# Exploring a minibinder for peptidyl-prolyl cis-trans isomerase

The target is peptidyl-prolyl cis-trans isomerase.

Target sequence: MEKLKTPSGYVIYIGTSTLSIEDLVTGKGTEARNGDVVNVHYTGWLTDGRQFDSSYDRNEPFSFRLGTAQVISGWDAGVQGMRVGGVRKLTIPPELGYGHRGAGGVIPPEATLVFEIELLDVQ

Starting binder: RTLIEEFRRIAREMLDMRDFLERNSRNITARNLFEVQLYKLEDLYEAIKESPRYSEEEKRRYLAEMRRVYGILKRFFERVLRRLQ

In silico complex, binder last:
């Protein structure tokens, strides 16, 4: 997967879409790879600053199997390679998120999503 | 991959994810993904309906299968949403 550096991190291309990745904290622990069950905290915003979800607000970490489409494709691509203890900021175009229709009455059509994801554990 | 094969692949993934979504139904990210997948199944239904690549008999057969499977998934999702009220 080709990476292109930016001042704050890098982007990767998935088809014609770009996923922007910035490691806010580089983890020192186990690396998350496709097929692993990962445990994360996260917060998600729209580009206008509205928060639409946060596991911190529920005090409830979220677990999923990486690379199996249990989450949006921007997460599957963006969480890969994180290490436990890390915090990664993802800017996810609509094609890697919720698309042209949006979702749940909360995510508008064609929304770019911003997530901060903290990797807590890899199982 | 043909349109019907893509429908079946997505539908199988969704059927397999039902227990995951039930356990994580308060997670808006997981719920909204399932909703987007339902939209993709709808788009595939319309694509097959309008495709010149399928015979009328194939269309009848595939569209009936697709409606049945979509109905199972849609009713499941509606139950999940009702529990959150």
């Amino acid at each position: 997967m080709e990476k292109l550096k930016t001042p704050s991190g890098y982007v990767i291309y998935i088809g014609t879409s770009t996923l922007s990745i910035e490691d806010l904290v580089t983890g020192k622990g186990t690396e998350a790879r496709n097929g692993d069950v990962v445990n994360v905290h996260y917060t998600g915003w729209l580009t206008d600053g509205r928060q639409f979800d946060s596991s911190y607000d529920r005090n409830e970490p979220f677990s999923f199997r990486l690379g199996t489409a249990q989450v949006i494709s921007g997460w599957d691509a963006g969480v890969q390679g994180m290490r436990v203890g890390g915090v990664r900021k993802l800017t996810i175009p609509p094609e890697l998120g919720y698309g042209h229709r949006g979702a749940g009455g909360v995510i508008p059509p064609e929304a770019t999503l911003v997530f901060e994801i903290e990797l807590l554990d890899v199982q | 991959r043909t349109l019907i094969e893509e429908f079946r692949r997505i539908a199988r993934e969704m059927l397999d994810m039902r227990d995951f979504l039930e356990r994580n139904s308060r997670n808006i990210t997981a719920r909204n993904l399932f909703e987007v997948q339902l939209y993709k199944l709808e788009d595939l239904y319309e694509a097959i309906k309008e495709s010149p690549r399928y015979s009328e008999e194939e269309k009848r057969r595939y569209l009936a299968e697709m409606r049945r499977v979509y109905g199972i998934l849609k009713r499941f999702f509606e139950r999940v949403l009702r529990r959150l009220q």

All structures and binding effects here are model predictions, not experimental observations.

## 1. F20W and E35M

What happens with F20W in the binder's first helix and E35M in its second?

Prediction: Computed binding goes down. Originally, Phe20 rests against the target's Phe62, Phe64 and Gln70, while Glu35 touches target Ala103 and hydrogen-bonds to the Gly104 backbone. The variant has no reliable pose, so crowding by tryptophan and a lost hydrogen bond are only possible causes.

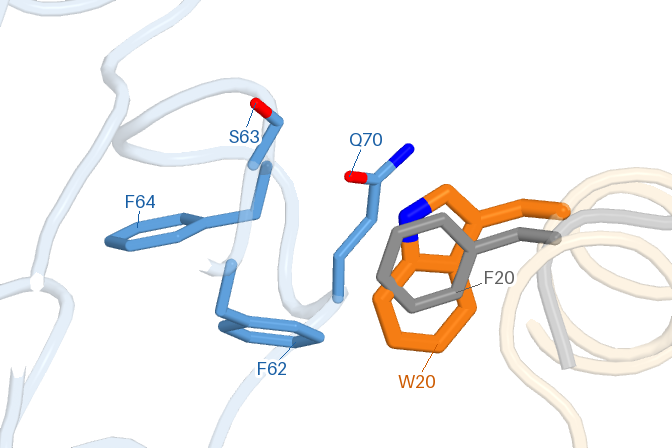
F20W beside target Phe62, Phe64 and Gln70, with the old side chain gray, the new one orange and target residues blue. Each close-up shows one of several predicted models, with close polar atoms joined by dashes; the discussion ignores those that don't recur across predictions.

## 2. L33F and D43Y

How does the second helix take two aromatic changes, L33F and D43Y?

Prediction: The pair is predicted to be damaging. Leu33 ordinarily meets target Val71 and Ile72, and Asp43 forms a salt bridge with target Arg101. Tyrosine lacks the charge for that bridge, though the new contacts are uncertain.

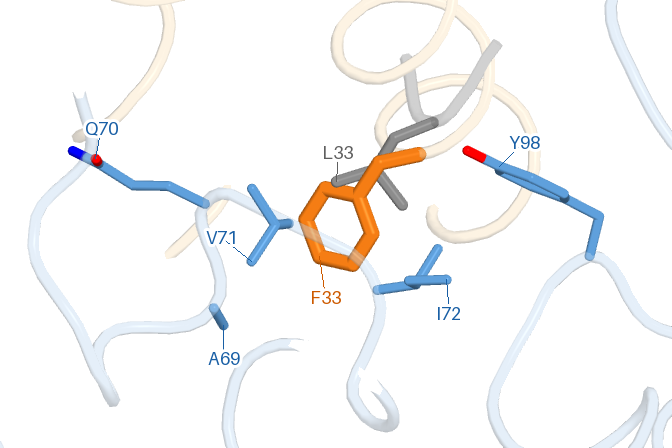
L33F near target Val71, Ile72 and Tyr98.

## 3. E35R and E42G

What follows when E35R and E42G replace two glutamates on the second helix?

Prediction: This variant is less likely to bind, by the model. It gives up Glu35's hydrogen bond to target Gly104 and Glu42's salt bridge to target Arg101. Glycine may also loosen the helix, but no dependable structure settles the cause.

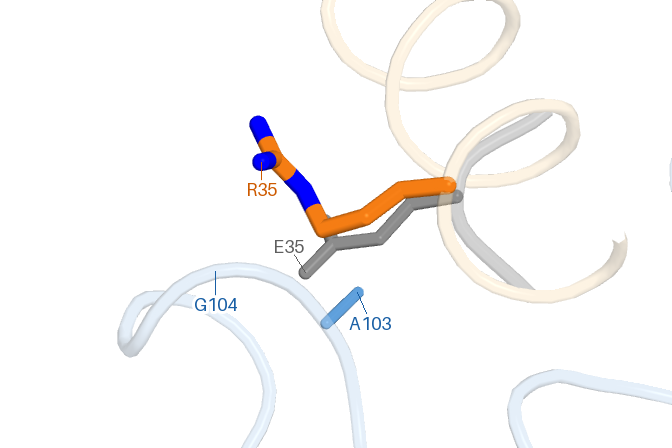
E35R beside target Ala103 and Gly104.

## 4. N24S and R26F

How do N24S in the first helix and R26F in the adjoining loop fare?

Prediction: They bring a predicted loss. In the running best, Asn24 touches target Phe62 and Arg26 pairs with target Glu60. Phenylalanine cannot supply that charge pairing, which may matter, although the variant's placement is unclear.

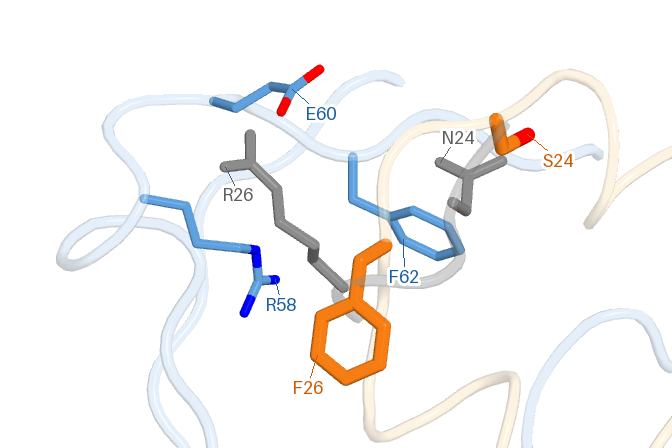
R26F and N24S with target Arg58, Glu60 and Phe62.

## 5. N24H and L33R

What about one change on each helix, N24H and L33R?

Prediction: Computed binding holds steady, and neither change is kept. His24 preserves the contact with target Phe62. Arg33 still lies against target Val71 and Ile72 and adds hydrogen bonds to the Ala69 and Val71 backbones, so its long stem may stand in for leucine.

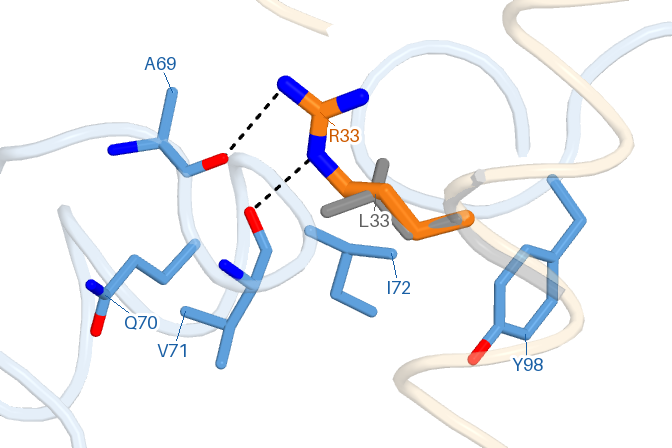
L33R among target Ala69, Val71 and Ile72.

## 6. N27L and D43N

Does N27L in the loop, with D43N in the second helix, help or hurt?

Prediction: The predicted loss is large. Asn27 had hydrogen-bonded to target Tyr42, and Asp43 had paired with target Arg101. Leucine has no polar group and asparagine no charge, but without a trustworthy pose the cause stays open.

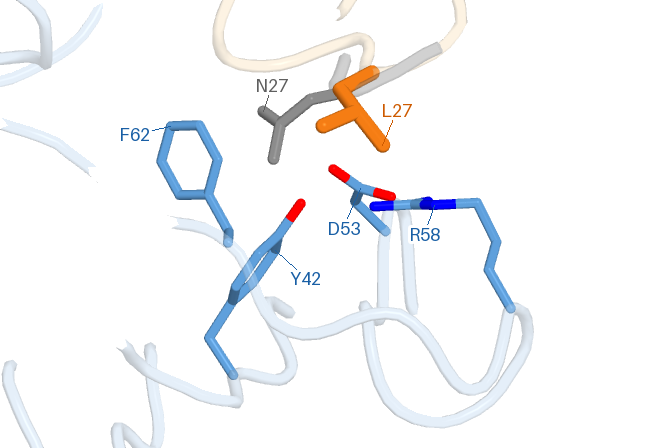
N27L, overlaid on the earlier design's pose, near target Tyr42, Asp53 and Phe62.

## 7. N24F and D43Q

What comes of N24F and D43Q, one on each helix?

Prediction: Computed binding goes down sharply. The changes replace Asn24, beside target Phe62, and Asp43, a partner of target Arg101; their new contacts cannot be assigned. Every variant lacking Asp43 has lost ground, suggesting that its charge matters, though each carried a second change.

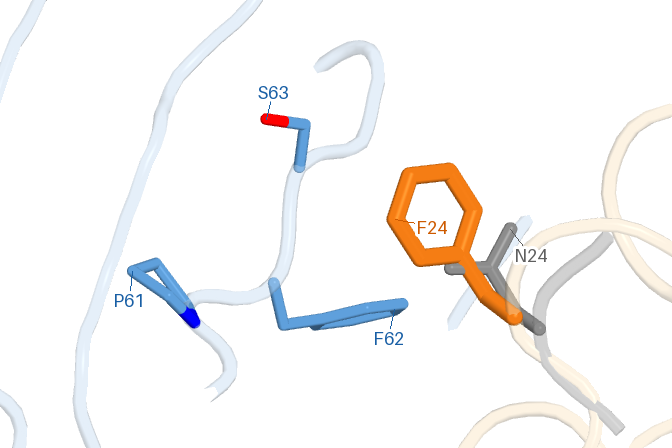
N24F next to target Pro61, Phe62 and Ser63.

## 8. N27F

What does N27F alone do in the loop?

Prediction: It gives a large predicted gain and becomes the running best. Asn27 touched target Tyr42 and Phe62; Phe27 gives up the hydrogen bond to Tyr42 but touches both rings, plus Glu60 and Pro61. Binder Thr29 also gains a hydrogen bond to target Tyr98. Broader packing may seat the loop better in this particular sequence.

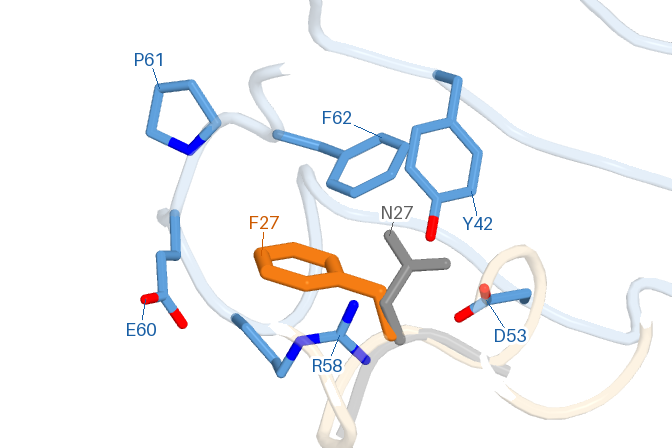
N27F with target Tyr42, Glu60, Pro61 and Phe62.

## 9. M17N and A30V

With Phe27 in place, how do M17N in the first helix and A30V in the second perform?

Prediction: Computed binding goes up, and both carry forward. Met17 only grazed the target, whereas Asn17 hydrogen-bonds to the backbones of its Thr68 and Ala69. Val30 reaches target Phe62, where alanine made no lasting contact. Either change could account for the gain.

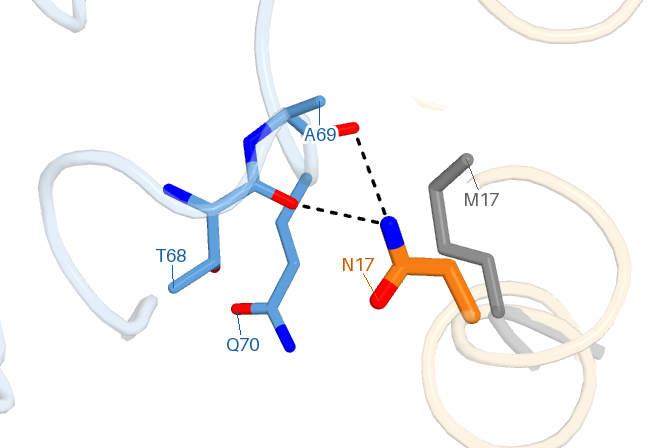
M17N beside target Thr68, Ala69 and Gln70.

## 10. E13W and I28E

What if E13W adds a ring to the first helix and I28E a charge to the second?

Prediction: The pair is predicted to be highly damaging. Trp13 keeps the contact with target Ala69 and adds a hydrogen bond, but binder Asn17 loses its contacts there. Glu28, like isoleucine, lies against target Asp53, now bringing like charges together. Either effect might be responsible.

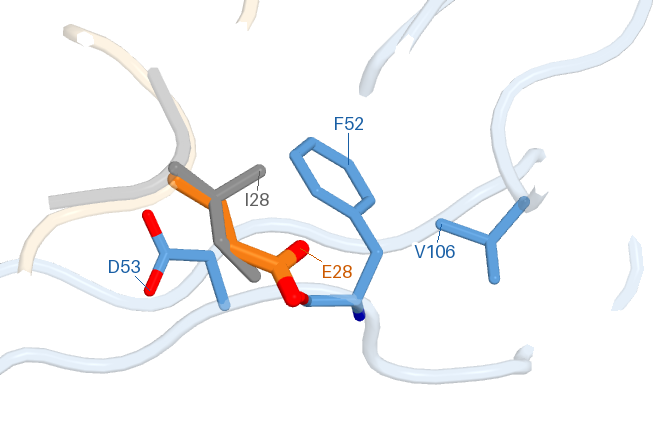
I28E near target Phe52, Asp53 and Val106.

## 11. N32A and V36A

How does the second helix respond to the smaller side chains of N32A and V36A?

Prediction: The changes are predicted to be advantageous and join the running best. Both positions still touch target Tyr98, and Ala32 retains target Ala103. Elsewhere, binder Ile28 gains contact with target Phe52, and binder Asp43 hydrogen-bonds to target His100. Small, helix-favoring alanines may allow a closer fit.

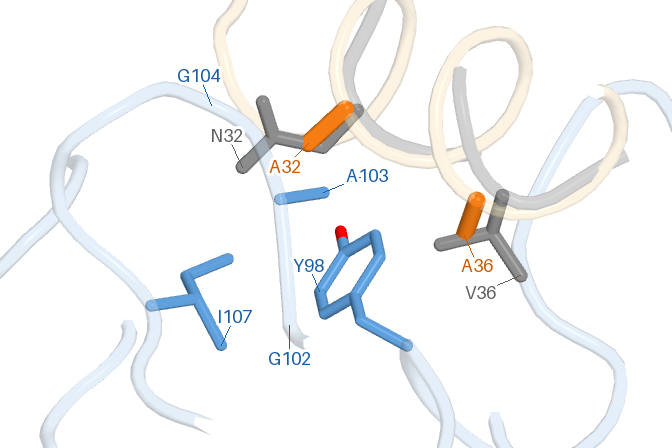
N32A and V36A facing target Tyr98 and Ala103.

## 12. F20E

What is the effect of an acidic change, F20E, in the first helix?

Prediction: Binding is less likely, by the model. Glu20 keeps the contact with target Gln70 but loses Phe62 and Phe64. A carboxylate is probably a poor substitute for a ring against this aromatic patch.

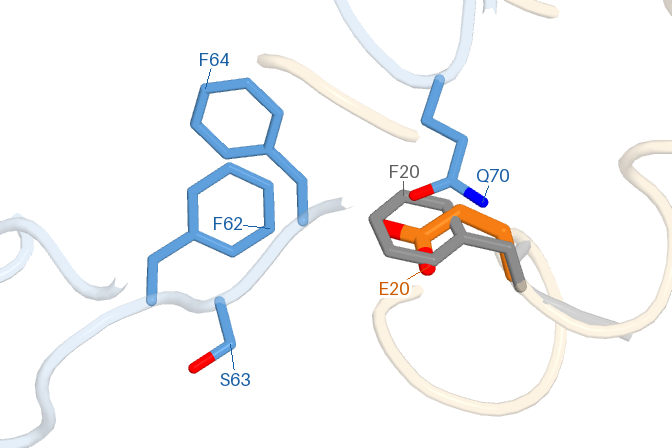
F20E with target Phe62, Phe64 and Gln70.

## 13. F20Q and A32F

Suppose F20Q removes a ring from the first helix while A32F adds one to the second?

Prediction: The result is a predicted loss. Gln20 lets go of target Phe62 and Phe64, while Phe32 extends alanine's contacts to target Gly104, Val106 and Ile107. The added surface apparently fails to compensate, or carries its own cost.

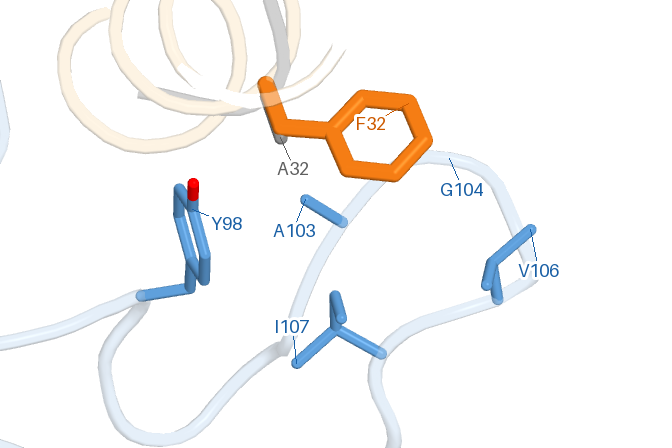
A32F among target Tyr98, Ala103, Val106 and Ile107.

## 14. N17H and L33M

Where do N17H and L33M, one per helix, leave the design?

Prediction: They are predicted to be tolerated, and the running best stands. His17 makes the same hydrogen bonds as asparagine to target Thr68 and Ala69. Met33 covers target Val71 and Ile72 as leucine did, adding Gln70. Both seem to fill the existing roles.

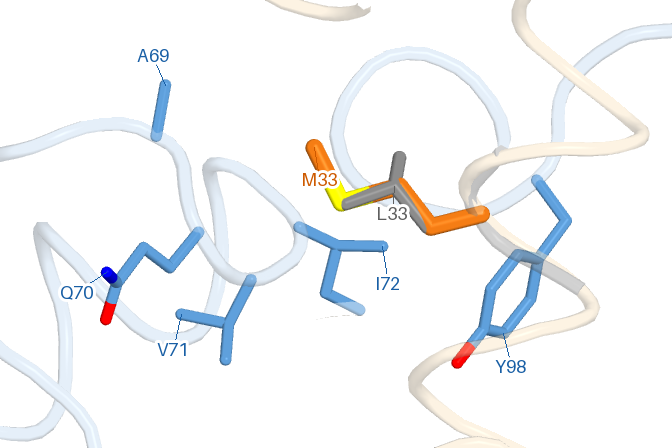
L33M beside target Gln70, Val71 and Ile72.

## 15. F20T

How does a small polar side chain, from F20T, suit the first helix?

Prediction: Computed binding goes down. Thr20 hydrogen-bonds to target Gln70 but no longer reaches Phe62 or Phe64. As with glutamate and glutamine here, lost aromatic packing is the likely cost.

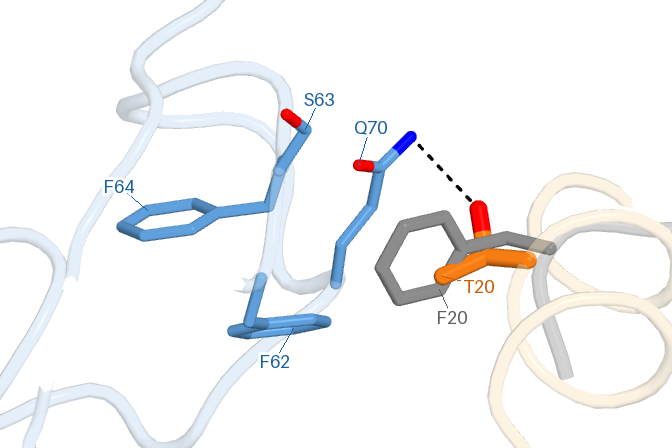
F20T near target Phe62, Phe64 and Gln70.

## 16. N17K and F27S

What results from N17K in the first helix with F27S in the loop?

Prediction: Computed binding is about level, so neither is adopted. Lys17 keeps only the hydrogen bond to target Ala69. Ser27 trades the ring's packing for hydrogen bonds to target Tyr42 and Asp53, while binder Thr29 picks up target Trp75 and Phe115. These exchanges may balance.

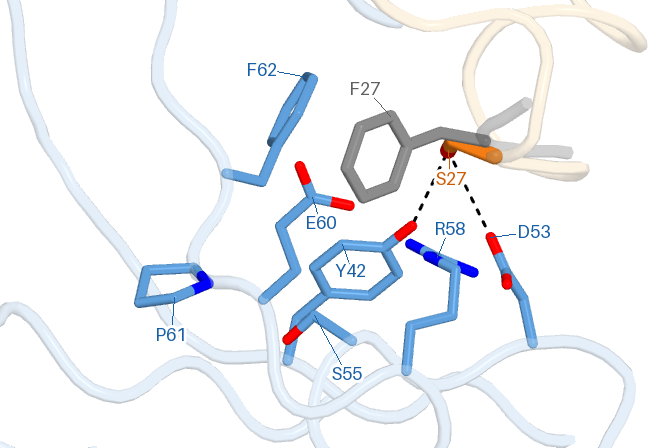
F27S with target Tyr42, Asp53 and Phe62.

## 17. F27N

What happens when F27N restores the loop's original residue?

Prediction: The reversal is predicted to be neutral, and Phe27 stays. Asn27 replaces the ring's packing with a hydrogen bond to target Tyr42, and binder Arg26 loses its salt bridge to target Glu60. The contacts do not explain why phenylalanine mattered so much earlier; changes kept since may have reduced reliance on it.

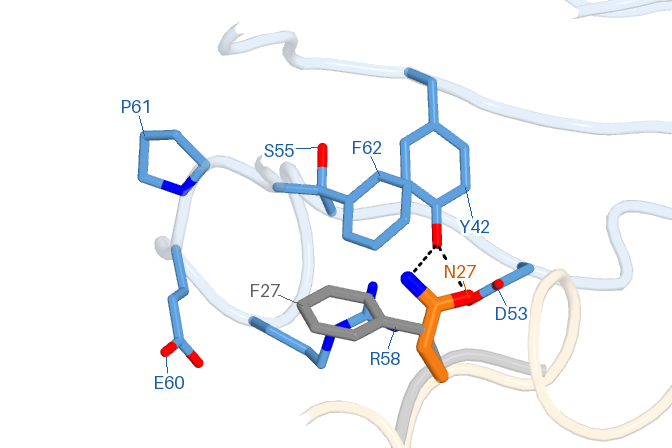
F27N beside target Tyr42, Glu60 and Phe62.

## 18. F27A and E35D

How do shorter side chains fare, with F27A in the loop and E35D in the second helix?

Prediction: Computed binding is essentially unchanged, and the running best remains. Ala27 only brushes the surface the ring covered, but binder Thr29 again gains target Trp75 and Phe115, perhaps compensating. Asp35 loses target Ala103 yet preserves the hydrogen bond to Gly104.

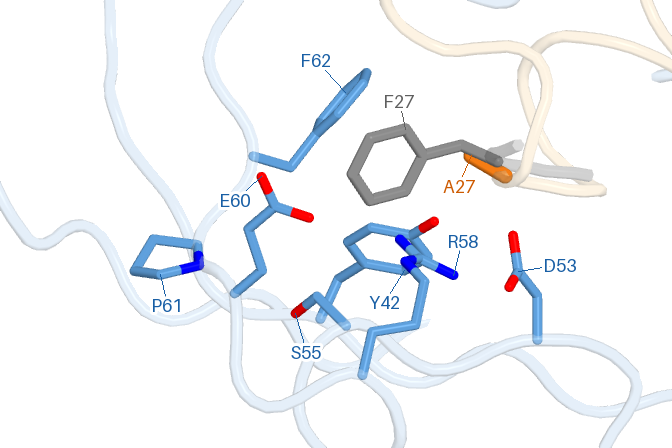
F27A near target Tyr42, Asp53 and Arg58.

## What this target wants from a binder

The overall best is variant 11, which carries M17N, N27F, A30V, N32A and V36A, for a large predicted gain over the start and a confidently modelled interface.

Final binder: RTLIEEFRRIAREMLDNRDFLERNSRFITVRALFEAQLYKLEDLYEAIKESPRYSEEEKRRYLAEMRRVYGILKRFFERVLRRLQ

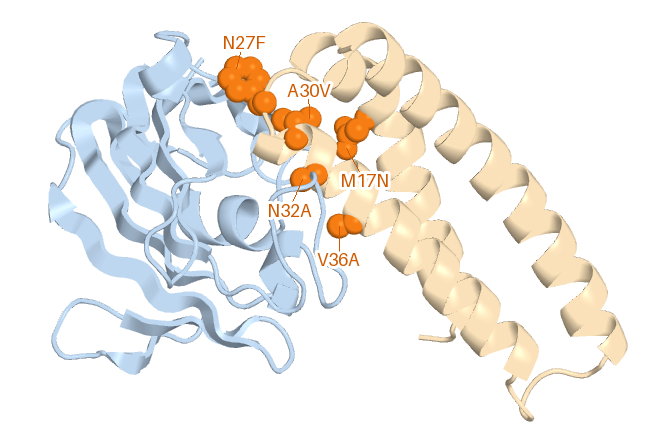
The final complex, with the target pale blue, the binder pale orange and side chains that differ from the start as orange spheres.

On the binder's first helix, the predictions favor Phe20 against target Phe62 and Phe64, and a hydrogen-bond donor at position 17 for the target backbone around Ala69. In the loop, phenylalanine at position 27 is strongly favored in the starting sequence, although smaller residues are tolerated once the other changes are present.

On the second helix, they favor hydrophobic Ile28 and Val30, alanines at 32 and 36 facing target Tyr98, and a flexible side chain with a nonpolar stretch at 33. Acidic residues suit position 35, near the target's Gly104 backbone, and positions 42 and 43, beside its Arg101.

The predictions argue most directly against polar replacements for Phe20. On evidence from paired changes only, they also discourage removing the charges at 42 and 43 or placing an acid at 28, next to target Asp53.